The binder covers a largely helical surface of the HTH cro/C1-type domain-containing protein from Lactobacillales. A helix near the target's N-terminus and its flanking loops present tyrosine, methionine and histidine side chains, while helices later in the chain add an isoleucine and another tyrosine. Lysines and arginines lend the patch positive charge.

Target sequence: MRRVGGYGKVSGFRYMAHMTQKQMAKYLGVTVATYSSKERGINQFNDKEKLEMRTLFRNKIDKNLTIDEIFFDAGYAKIRKEEVAK

The starting design is a helical minibinder of 89 residues: MSLEEFKRKYREYARLFSEWVERDERGEPVEDLQRRIEELEREIGPQAAFRYRPRFFEAKYYGVDVKDKVLEDPEVAERVLDEIRRRAQ

Predicted complex (target, then binder):
């Protein structure tokens, strides 16, 4: 069972930047529906979009943010079964 | 502003920001909340946003229960308020 309502870490960075999905869509030049679909993980951001979003988040949150920190933890959050392990 | 007024506005900011996130997750309109949050940020300075938003992020996405030092440590609250006063000149 997921703990977060389907939103990945990307939405968290957007919240930290204090931006709506509409504002993000305008920044990337896509429709709000397209942005929402990508933020939810239904479709993927392309490389250009990832770089543009990193630039935005670096300007508004932390100049050292990386693509890995923003985009590659999103699949990590889909299952929060901290298994085990050792 | 007084220390108590600062803390009251900081708590209000935290409450509104959390509600803004919840409404956005539900797909509800957030523009009035966003404007009110921006007003509070101007009153209590970006220091409130700079301290609260990362702590909110850690709690929501990593499950880390990080105490809010602005509310729990009077020395931290006084330093933030002093920075706001200095900037308001």
């Amino acid at each position: 069972m997921r703990r977060v309502g389907g939103y990945g870490k990307v939405s968290g960075f957007r919240y930290m930047a204090h931006m709506t999905q509409k504002q993000m869509a305008k920044y990337l030049g896509v429709t709000v529906a397209t942005y929402s679909s990508k933020e939810r993980g239904i479709n993927q951001f392309n490389d250009k979009e990832k770089l543009e979003m990193r630039t935005l988040f670096r300007n508004k949150i932390d100049k050292n943010l990386t693509i890995d920190e923003i985009f590659f933890d999103a699949g990590y959050a889909k299952i929060r079964k901290e298994e085990v392990a050792k | 502003m007084s220390l108590e007024e600062f803390k009251r506005k900081y708590r209000e900011y935290a409450r509104l920001f959390s509600e803004w996130v919840e409404r956005d997750e539900r797909g509800e309109p957030v523009e009035d909340l966003q404007r009110r949050i921006e007003e509070l940020e101007r009153e209590i300075g970006p220091q409130a946003a700079f301290r609260y938003r990362p702590r909110f992020f850690e709690a929501k996405y990593y499950g880390v229960d990080v105490k809010d030092k602005v509310l729990e440590d009077p020395e931290v609250a006084e330093r933030v308020l002093d920075e706001i006063r200095r900037r308001a000149q």

All structures and binding outcomes described here are computed, and none rests on a measured affinity. Each step mutates the incumbent, the best design so far, and is judged against it. The first incumbent is the starting design, which cannot be placed reliably on the target.

## Step 1: E25Q/R53A/Y61R

Predicted affinity falls with E25Q/R53A/Y61R. Binder helix 1 loses a negative charge, while helix 3 loses one arginine and gains another in place of an aromatic ring. Neither design has a dependable binding mode, so no particular contact can be blamed.

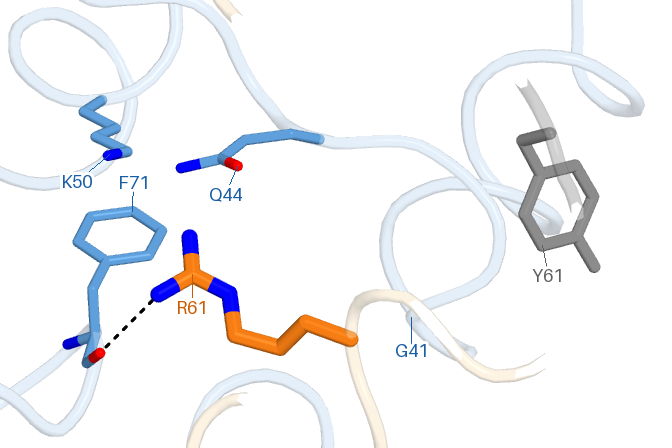
Y61R near target Gly41, Gln44, Lys50 and Phe71, with the old binder laid onto the new pose, the old side chain gray, the new one orange and target residues blue. Each close-up shows one of several predicted models, with close polar atoms joined by dashes; the text follows the consensus of the predictions, so the two can differ.

## Step 2: E25N/V30I/Y61F

E25N/V30I/Y61F is predicted to weaken binding. The binder's Glu25 becomes a shorter, neutral amide, loop residue Val30 grows by one carbon, and Tyr61 loses its hydroxyl. With the placement still uncertain, the cause is unresolved.

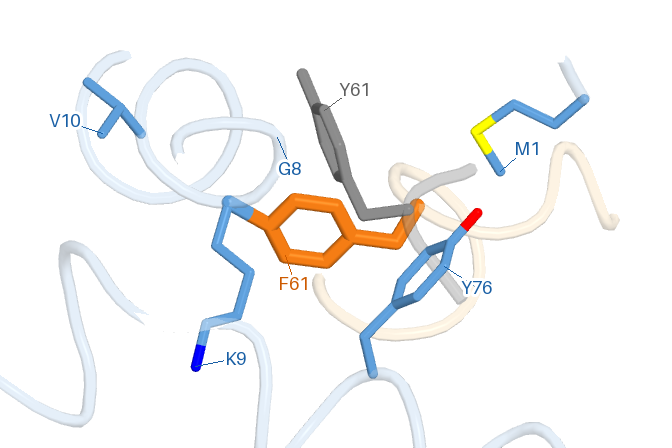
Y61F near target Gly8, Lys9, Val10 and Tyr76, with the old binder superposed on the new pose.

## Step 3: F57I

With F57I alone, the modelled interaction gets weaker. A branched aliphatic side chain replaces an aromatic ring in binder helix 3, but there are no trustworthy contacts to explain the loss.

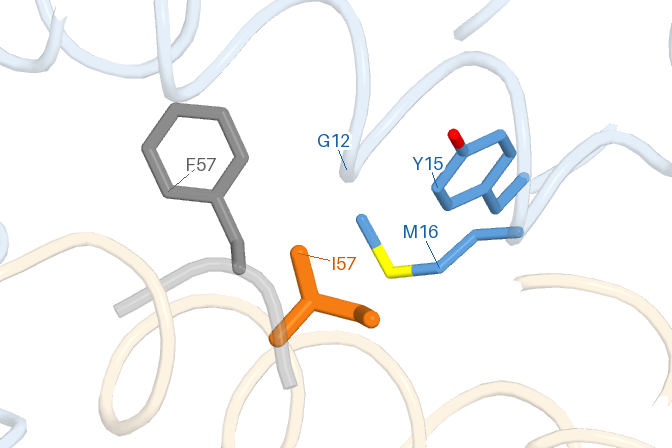
F57I beside target Gly12, Tyr15 and Met16, with the old binder superposed on the new pose.

## Step 4: E25K/F57L/A59V

The combination E25K/F57L/A59V is predicted to destabilize the complex. It reverses a charge in binder helix 1 and reshapes two nonpolar side chains in helix 3. No defined interface emerges, and the three effects cannot be separated.

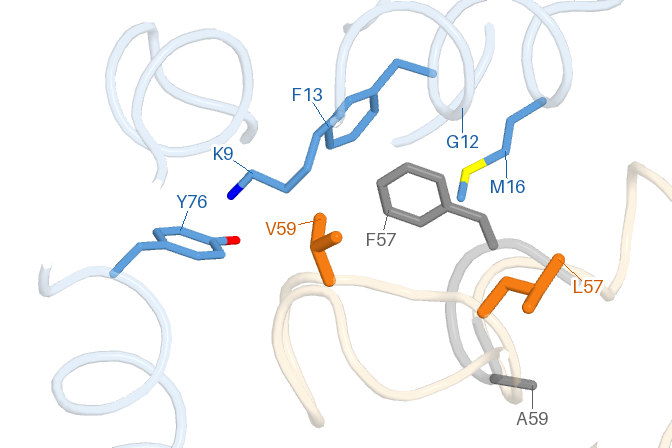
F57L/A59V with target Lys9, Gly12, Phe13, Met16 and Tyr76.

## Step 5: W20N/D24W/Y62W

Predicted binding is weaker after W20N/D24W/Y62W. In binder helix 1, a tryptophan gives way to a small amide and an aspartate to a bulky indole, while helix 3 gains a larger ring. Where these groups meet the target remains unclear.

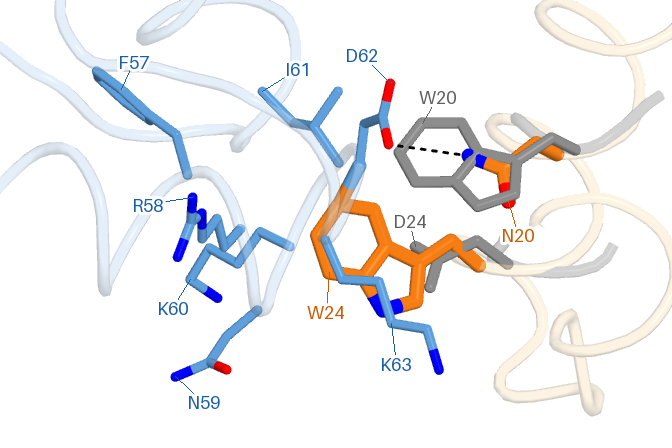
W20N/D24W near target residues Phe57 to Lys63, with the old binder superposed on the new pose.

## Step 6: W20Y/V30Q/Y62P

W20Y/V30Q/Y62P lowers predicted affinity. The binder receives a smaller ring in helix 1, a polar loop residue and a proline in helix 3. Proline could disturb that helix, but it is not tested alone, and no reliable complex supports the idea.

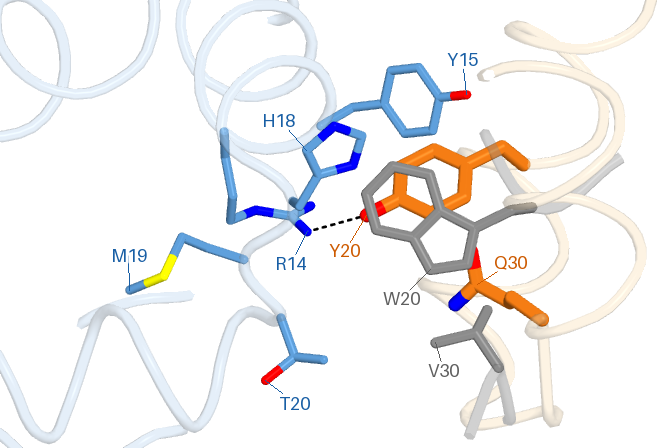
W20Y/V30Q with target Arg14, Tyr15, His18, Met19 and Thr20.

## Step 7: E25F/F57Y/K60M

The modelled interaction weakens with E25F/F57Y/K60M. Two charged binder residues, in helices 1 and 3, become hydrophobic, and the ring at position 57 gains a hydroxyl. The added nonpolar surface does not settle the binder onto a site.

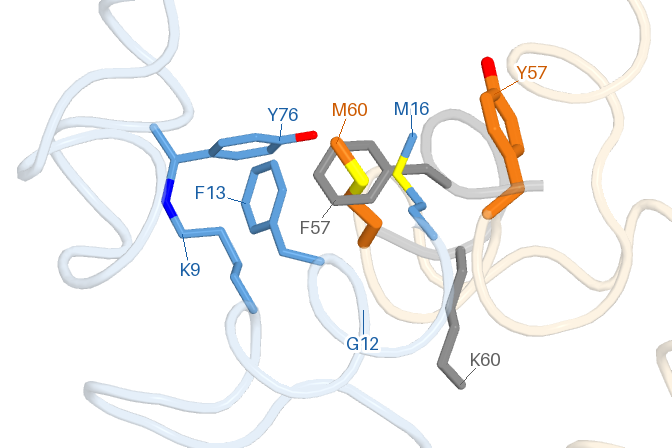
F57Y/K60M with target Lys9, Gly12, Phe13, Met16 and Tyr76.

## Step 8: F50L

The single mutation F50L is predicted to weaken binding. Leucine keeps this position in binder helix 3 hydrophobic while reducing its bulk. The docking is too uncertain to say why that matters.

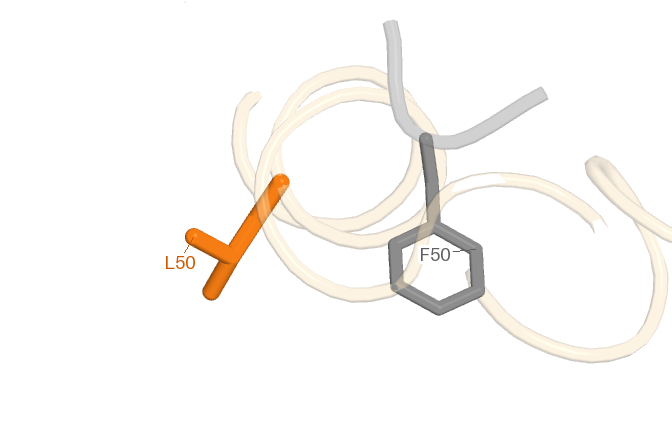
F50L, with the old binder superposed on the new pose and no target residue near enough to draw.

## Step 9: V21T

Predicted affinity drops with V21T. Threonine resembles valine in shape but puts a hydroxyl in place of a methyl group on binder helix 1. Again no dependable contacts account for the result, and the starting design remains the incumbent.

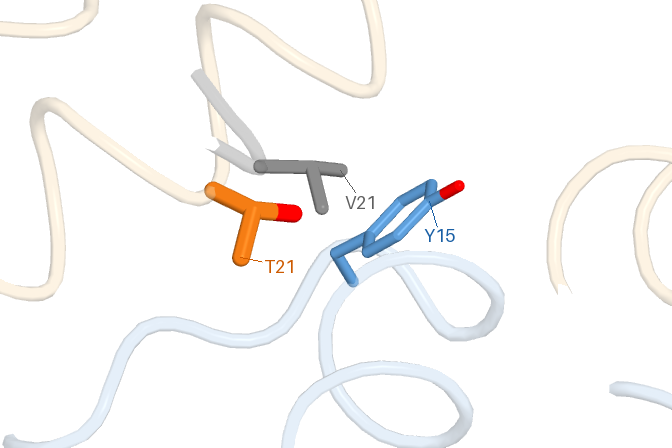
V21T beside target Tyr15.

## Step 10: P54V

With P54V, predicted affinity rises sharply, and the variant becomes the incumbent. The binder now has a defined position on the target, although Val54, in helix 3, only grazes target Met16.

So slight a contact hardly explains so large a gain, and the likelier cause lies in the backbone. Proline lacks the amide hydrogen needed for helical hydrogen bonding and often bends a helix. Removing it may let helix 3 present its other side chains as a continuous binding face.

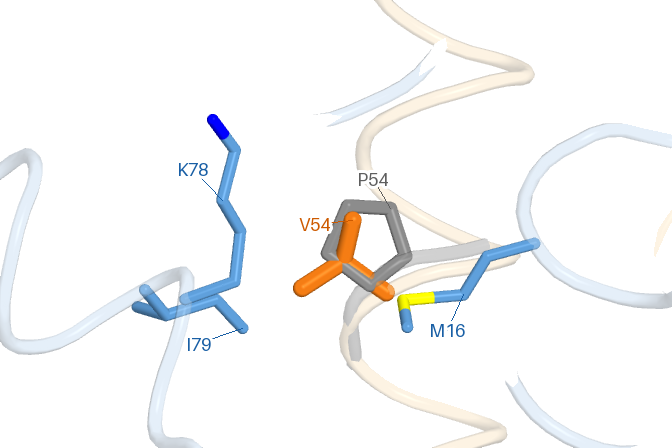
P54V near target Met16, Lys78 and Ile79, with the old binder superposed on the new pose.

## Step 11: F50L/F57I/V64I

F50L/F57I/V64I is predicted to strengthen binding, and all three mutations are carried forward. Binder Leu50 rests against target Ile61, as the phenylalanine did. At binder position 57, the ring lay against target Gly12, Phe13, Met16 and Tyr76; isoleucine keeps Gly12 and Met16, gives up the other two and reaches Tyr15. In the binder loop, Val64 had no lasting partner, whereas Ile64 meets target Arg80, Lys81 and Val84. The long hydrocarbon stems of arginine and lysine can accommodate such a nonpolar neighbour.

The binder also shifts. Its Glu25 comes against target Tyr15 and its Glu58 hydrogen-bonds to target Tyr76, though its Arg55 approaches the like charge of target Arg80. Binder Trp20 leaves target Thr20, and binder Tyr61 loses hydrogen bonds to target Ser11 and the Gly12 backbone.

F50L and F57I were each unfavorable while the binder still carried Pro54. Their effects may depend on that background, or V64I may outweigh them; this step cannot distinguish the possibilities.

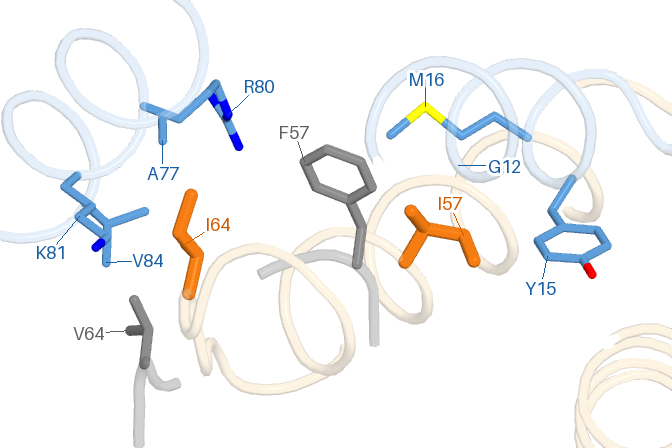
F57I/V64I with target Gly12, Tyr15, Met16, Arg80, Lys81 and Val84.

## Step 12: W20Y

W20Y is predicted to destabilize the complex. The binder's Trp20, in helix 1, spans target Tyr15, His18 and Met19, whereas tyrosine retains only Tyr15. Target His18 also loses binder Phe17, and its new hydrogen bond with binder Glu41 evidently does not compensate. The broad indole appears to cover the junction of target helix and loop better than a single ring can, and Trp20 stays.

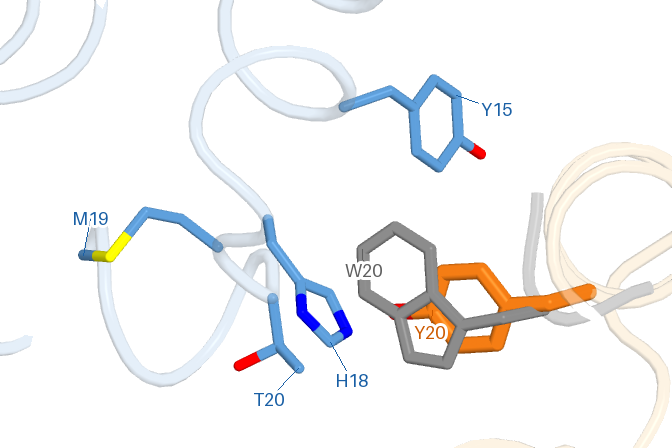
W20Y with target Tyr15, His18, Met19 and Thr20.

## Step 13: V54I

V54I leaves predicted binding essentially unchanged. Binder Val54 by now sits against target Met16, and isoleucine keeps that contact while extending to target Ile61. The extra reach brings no clear benefit, consistent with the idea that removing proline matters more here than enlarging the side chain. The incumbent keeps valine.

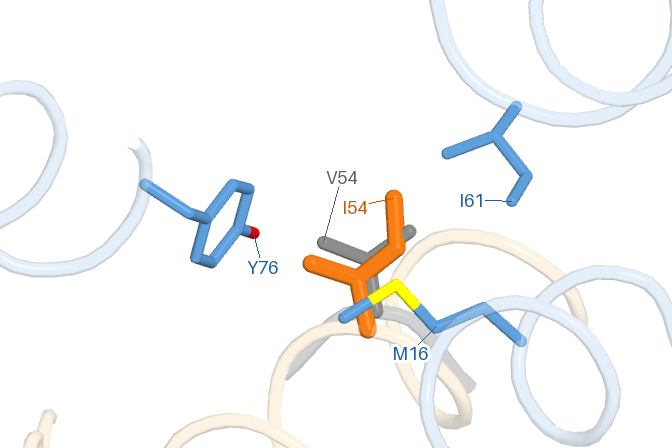
V54I with target Met16, Ile61 and Tyr76.

## Step 14: F17L/D24Q/R53I

The modelled interaction gets much weaker with F17L/D24Q/R53I, and the variant is discarded. In the incumbent's helix 1, Phe17 lies against target Tyr15 and His18, while Asp24 forms a salt bridge with target Arg14 and both touches and hydrogen-bonds to Tyr15. From binder helix 3, Arg53 runs along target Met16 and His18 and hydrogen-bonds to the Met16 backbone.

The variant can no longer be placed with confidence. Glutamine lacks the charge for a salt bridge, isoleucine has no side-chain hydrogen-bond donor, and leucine has no flat aromatic face. Any of these losses could contribute.

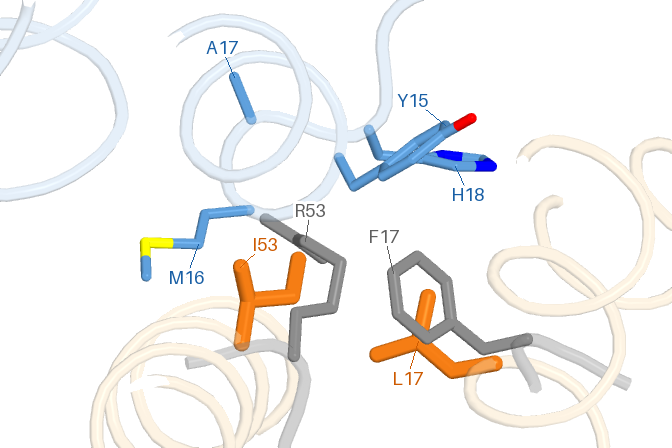
F17L/R53I near target Tyr15, Met16, Ala17 and His18, with the variant superposed on the earlier design's pose.

## Step 15: Q47E/E58D/V70I

Q47E/E58D/V70I is predicted to stabilize the complex and gives the new incumbent. Of these binder positions, only 58, in helix 3, steadily contacts the target. The shorter aspartate preserves glutamate's hydrogen bond to target Tyr76 and salt bridge with target Arg80, while its close packing moves from Tyr76 to Arg80. Elsewhere, binder Arg55 is no longer near target Arg80, and binder Tyr62 parts from target Ala77.

A snugger charge pair and less repulsion between arginines could explain the gain. However, Glu47 in binder helix 3 and Ile70 in a binder loop may act indirectly, through net charge or folding, so E58D cannot take sole credit.

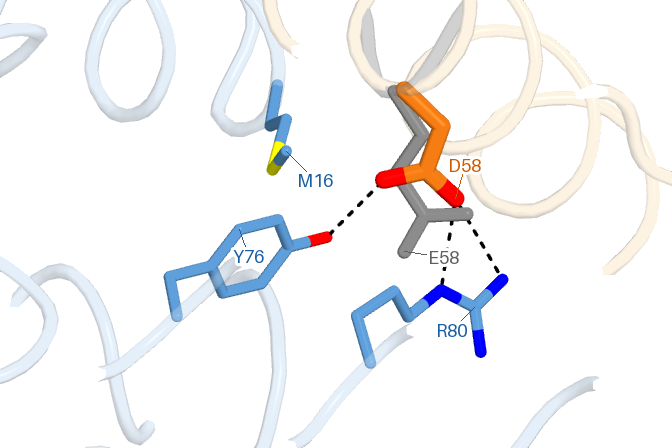
E58D with target Met16, Tyr76 and Arg80.

## Step 16: I37S/I57G/Y62Q

Predicted affinity falls steeply with I37S/I57G/Y62Q. Ile37, in binder helix 2, leans on target His18, which serine scarcely reaches. In helix 3, Ile57 covers target Gly12, Tyr15 and Met16, whereas glycine only brushes Met16. Binder Tyr62 lies against target Lys9 and Tyr76, but glutamine keeps just a faint contact with Tyr76.

Binder Asp58 also loses its hydrogen bond and salt bridge, and binder Ile64 leaves target Lys81. A contact from binder Trp20 to target Thr20 and a salt bridge from binder Arg51 to target Glu83 do not make up the deficit. Lost nonpolar packing, perhaps compounded by glycine loosening the helix, is a plausible cause. None of the mutations is kept.

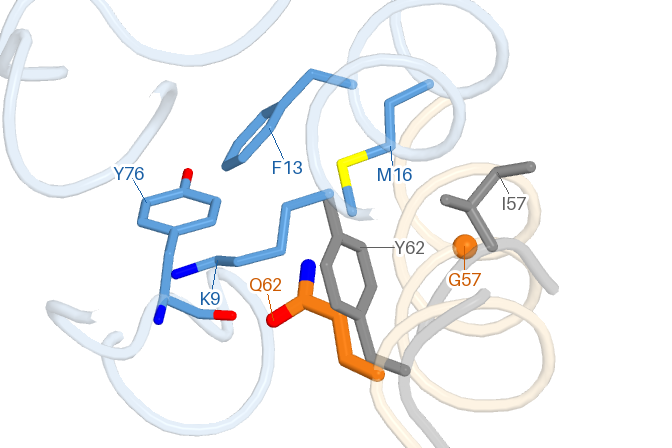
I57G/Y62Q near target Lys9, Phe13, Met16 and Tyr76, with the old binder superposed on the new pose.

## Step 17: E25F

After E25F, predicted affinity is about the same, so the incumbent stands. Glu25, in binder helix 1, rests against target Tyr15, whereas Phe25 hydrogen-bonds to that residue through its backbone. Since an acid and an aromatic ring fare alike, this side chain probably contributes little.

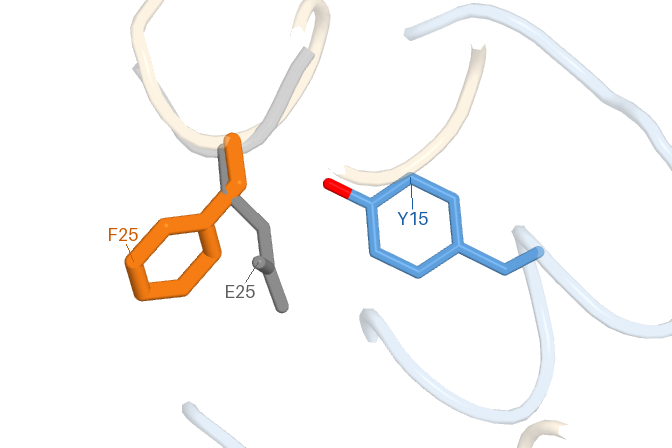
E25F beside target Tyr15.

## Step 18: D24Y

Predicted binding is far weaker with D24Y. The compact carboxylate of binder Asp24 engages both the charge of target Arg14 and the hydroxyl of target Tyr15. Tyrosine is neutral and much larger, and with it the binder loses its defined placement. This mutation isolates the importance of position 24, although lost charge and added bulk remain entangled. It also suggests that D24Q contributes to the decline in step 14.

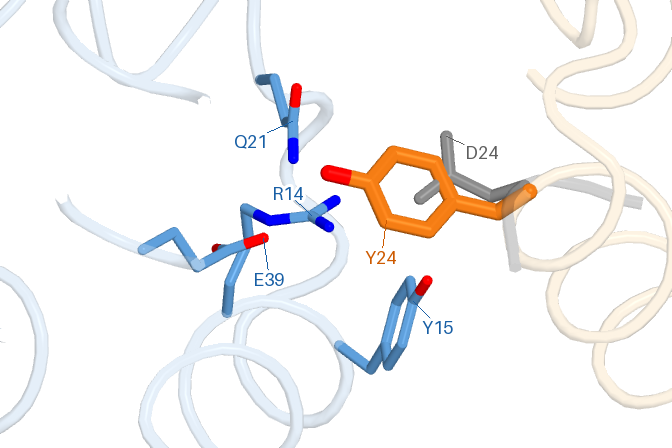
D24Y near target Arg14, Tyr15, Gln21 and Glu39, with the variant superposed on the earlier design's pose.

## The resulting design and the target's preferences

The best design overall is the incumbent from step 15, carrying Q47E/F50L/P54V/F57I/E58D/V64I/V70I. Its interface is modelled with confidence, and its predicted binding is far stronger than that of the starting design.

Final sequence: MSLEEFKRKYREYARLFSEWVERDERGEPVEDLQRRIEELEREIGPEAALRYRVRFIDAKYYGIDVKDKILEDPEVAERVLDEIRRRAQ

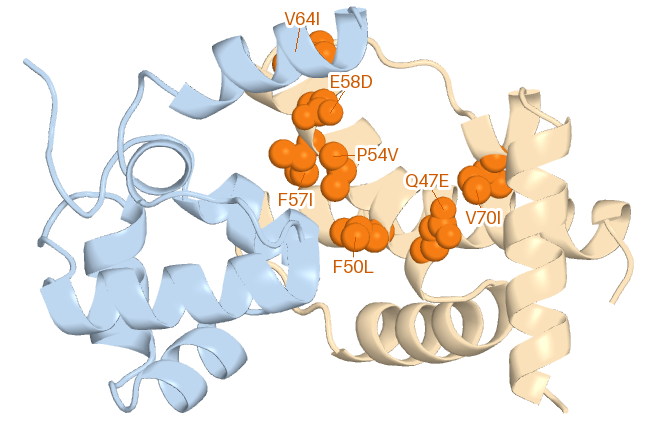
The whole final complex, with the target pale blue, the binder pale orange and side chains that differ from the start as orange spheres.

The predictions favor a binder that surrounds target Tyr15, Met16 and His18 with aromatic and aliphatic side chains. Binder helix 1 supplies Phe17, Val21 and Trp20, where the indole is preferred to tyrosine, and helix 2 adds Ile37. Helix 3 contributes Ile57 and either valine or isoleucine at position 54. Around this core, binder Leu50 meets target Ile61, binder Tyr61 and Tyr62 adjoin target Lys9, and binder Ile64 lies against target Arg80 and Lys81.

The favored polar groups have specific partners. Binder Asp24 pairs with target Arg14 and Tyr15, and binder Asp58 with target Arg80 and Tyr76, so that each short acid engages an arginine and a tyrosine. Binder Arg53 adds a hydrogen bond to the backbone of target Met16. Of these three, only Asp24 is tested in isolation.

The predictions argue against proline at binder position 54, a bulky neutral residue in place of Asp24, and stripping the large side chains from positions 37, 57 and 62 together. Position 25 appears more permissive. Overall, they favor an uninterrupted helix 3 and broad nonpolar cover of the target's helix near the N-terminus, anchored by well-placed carboxylates.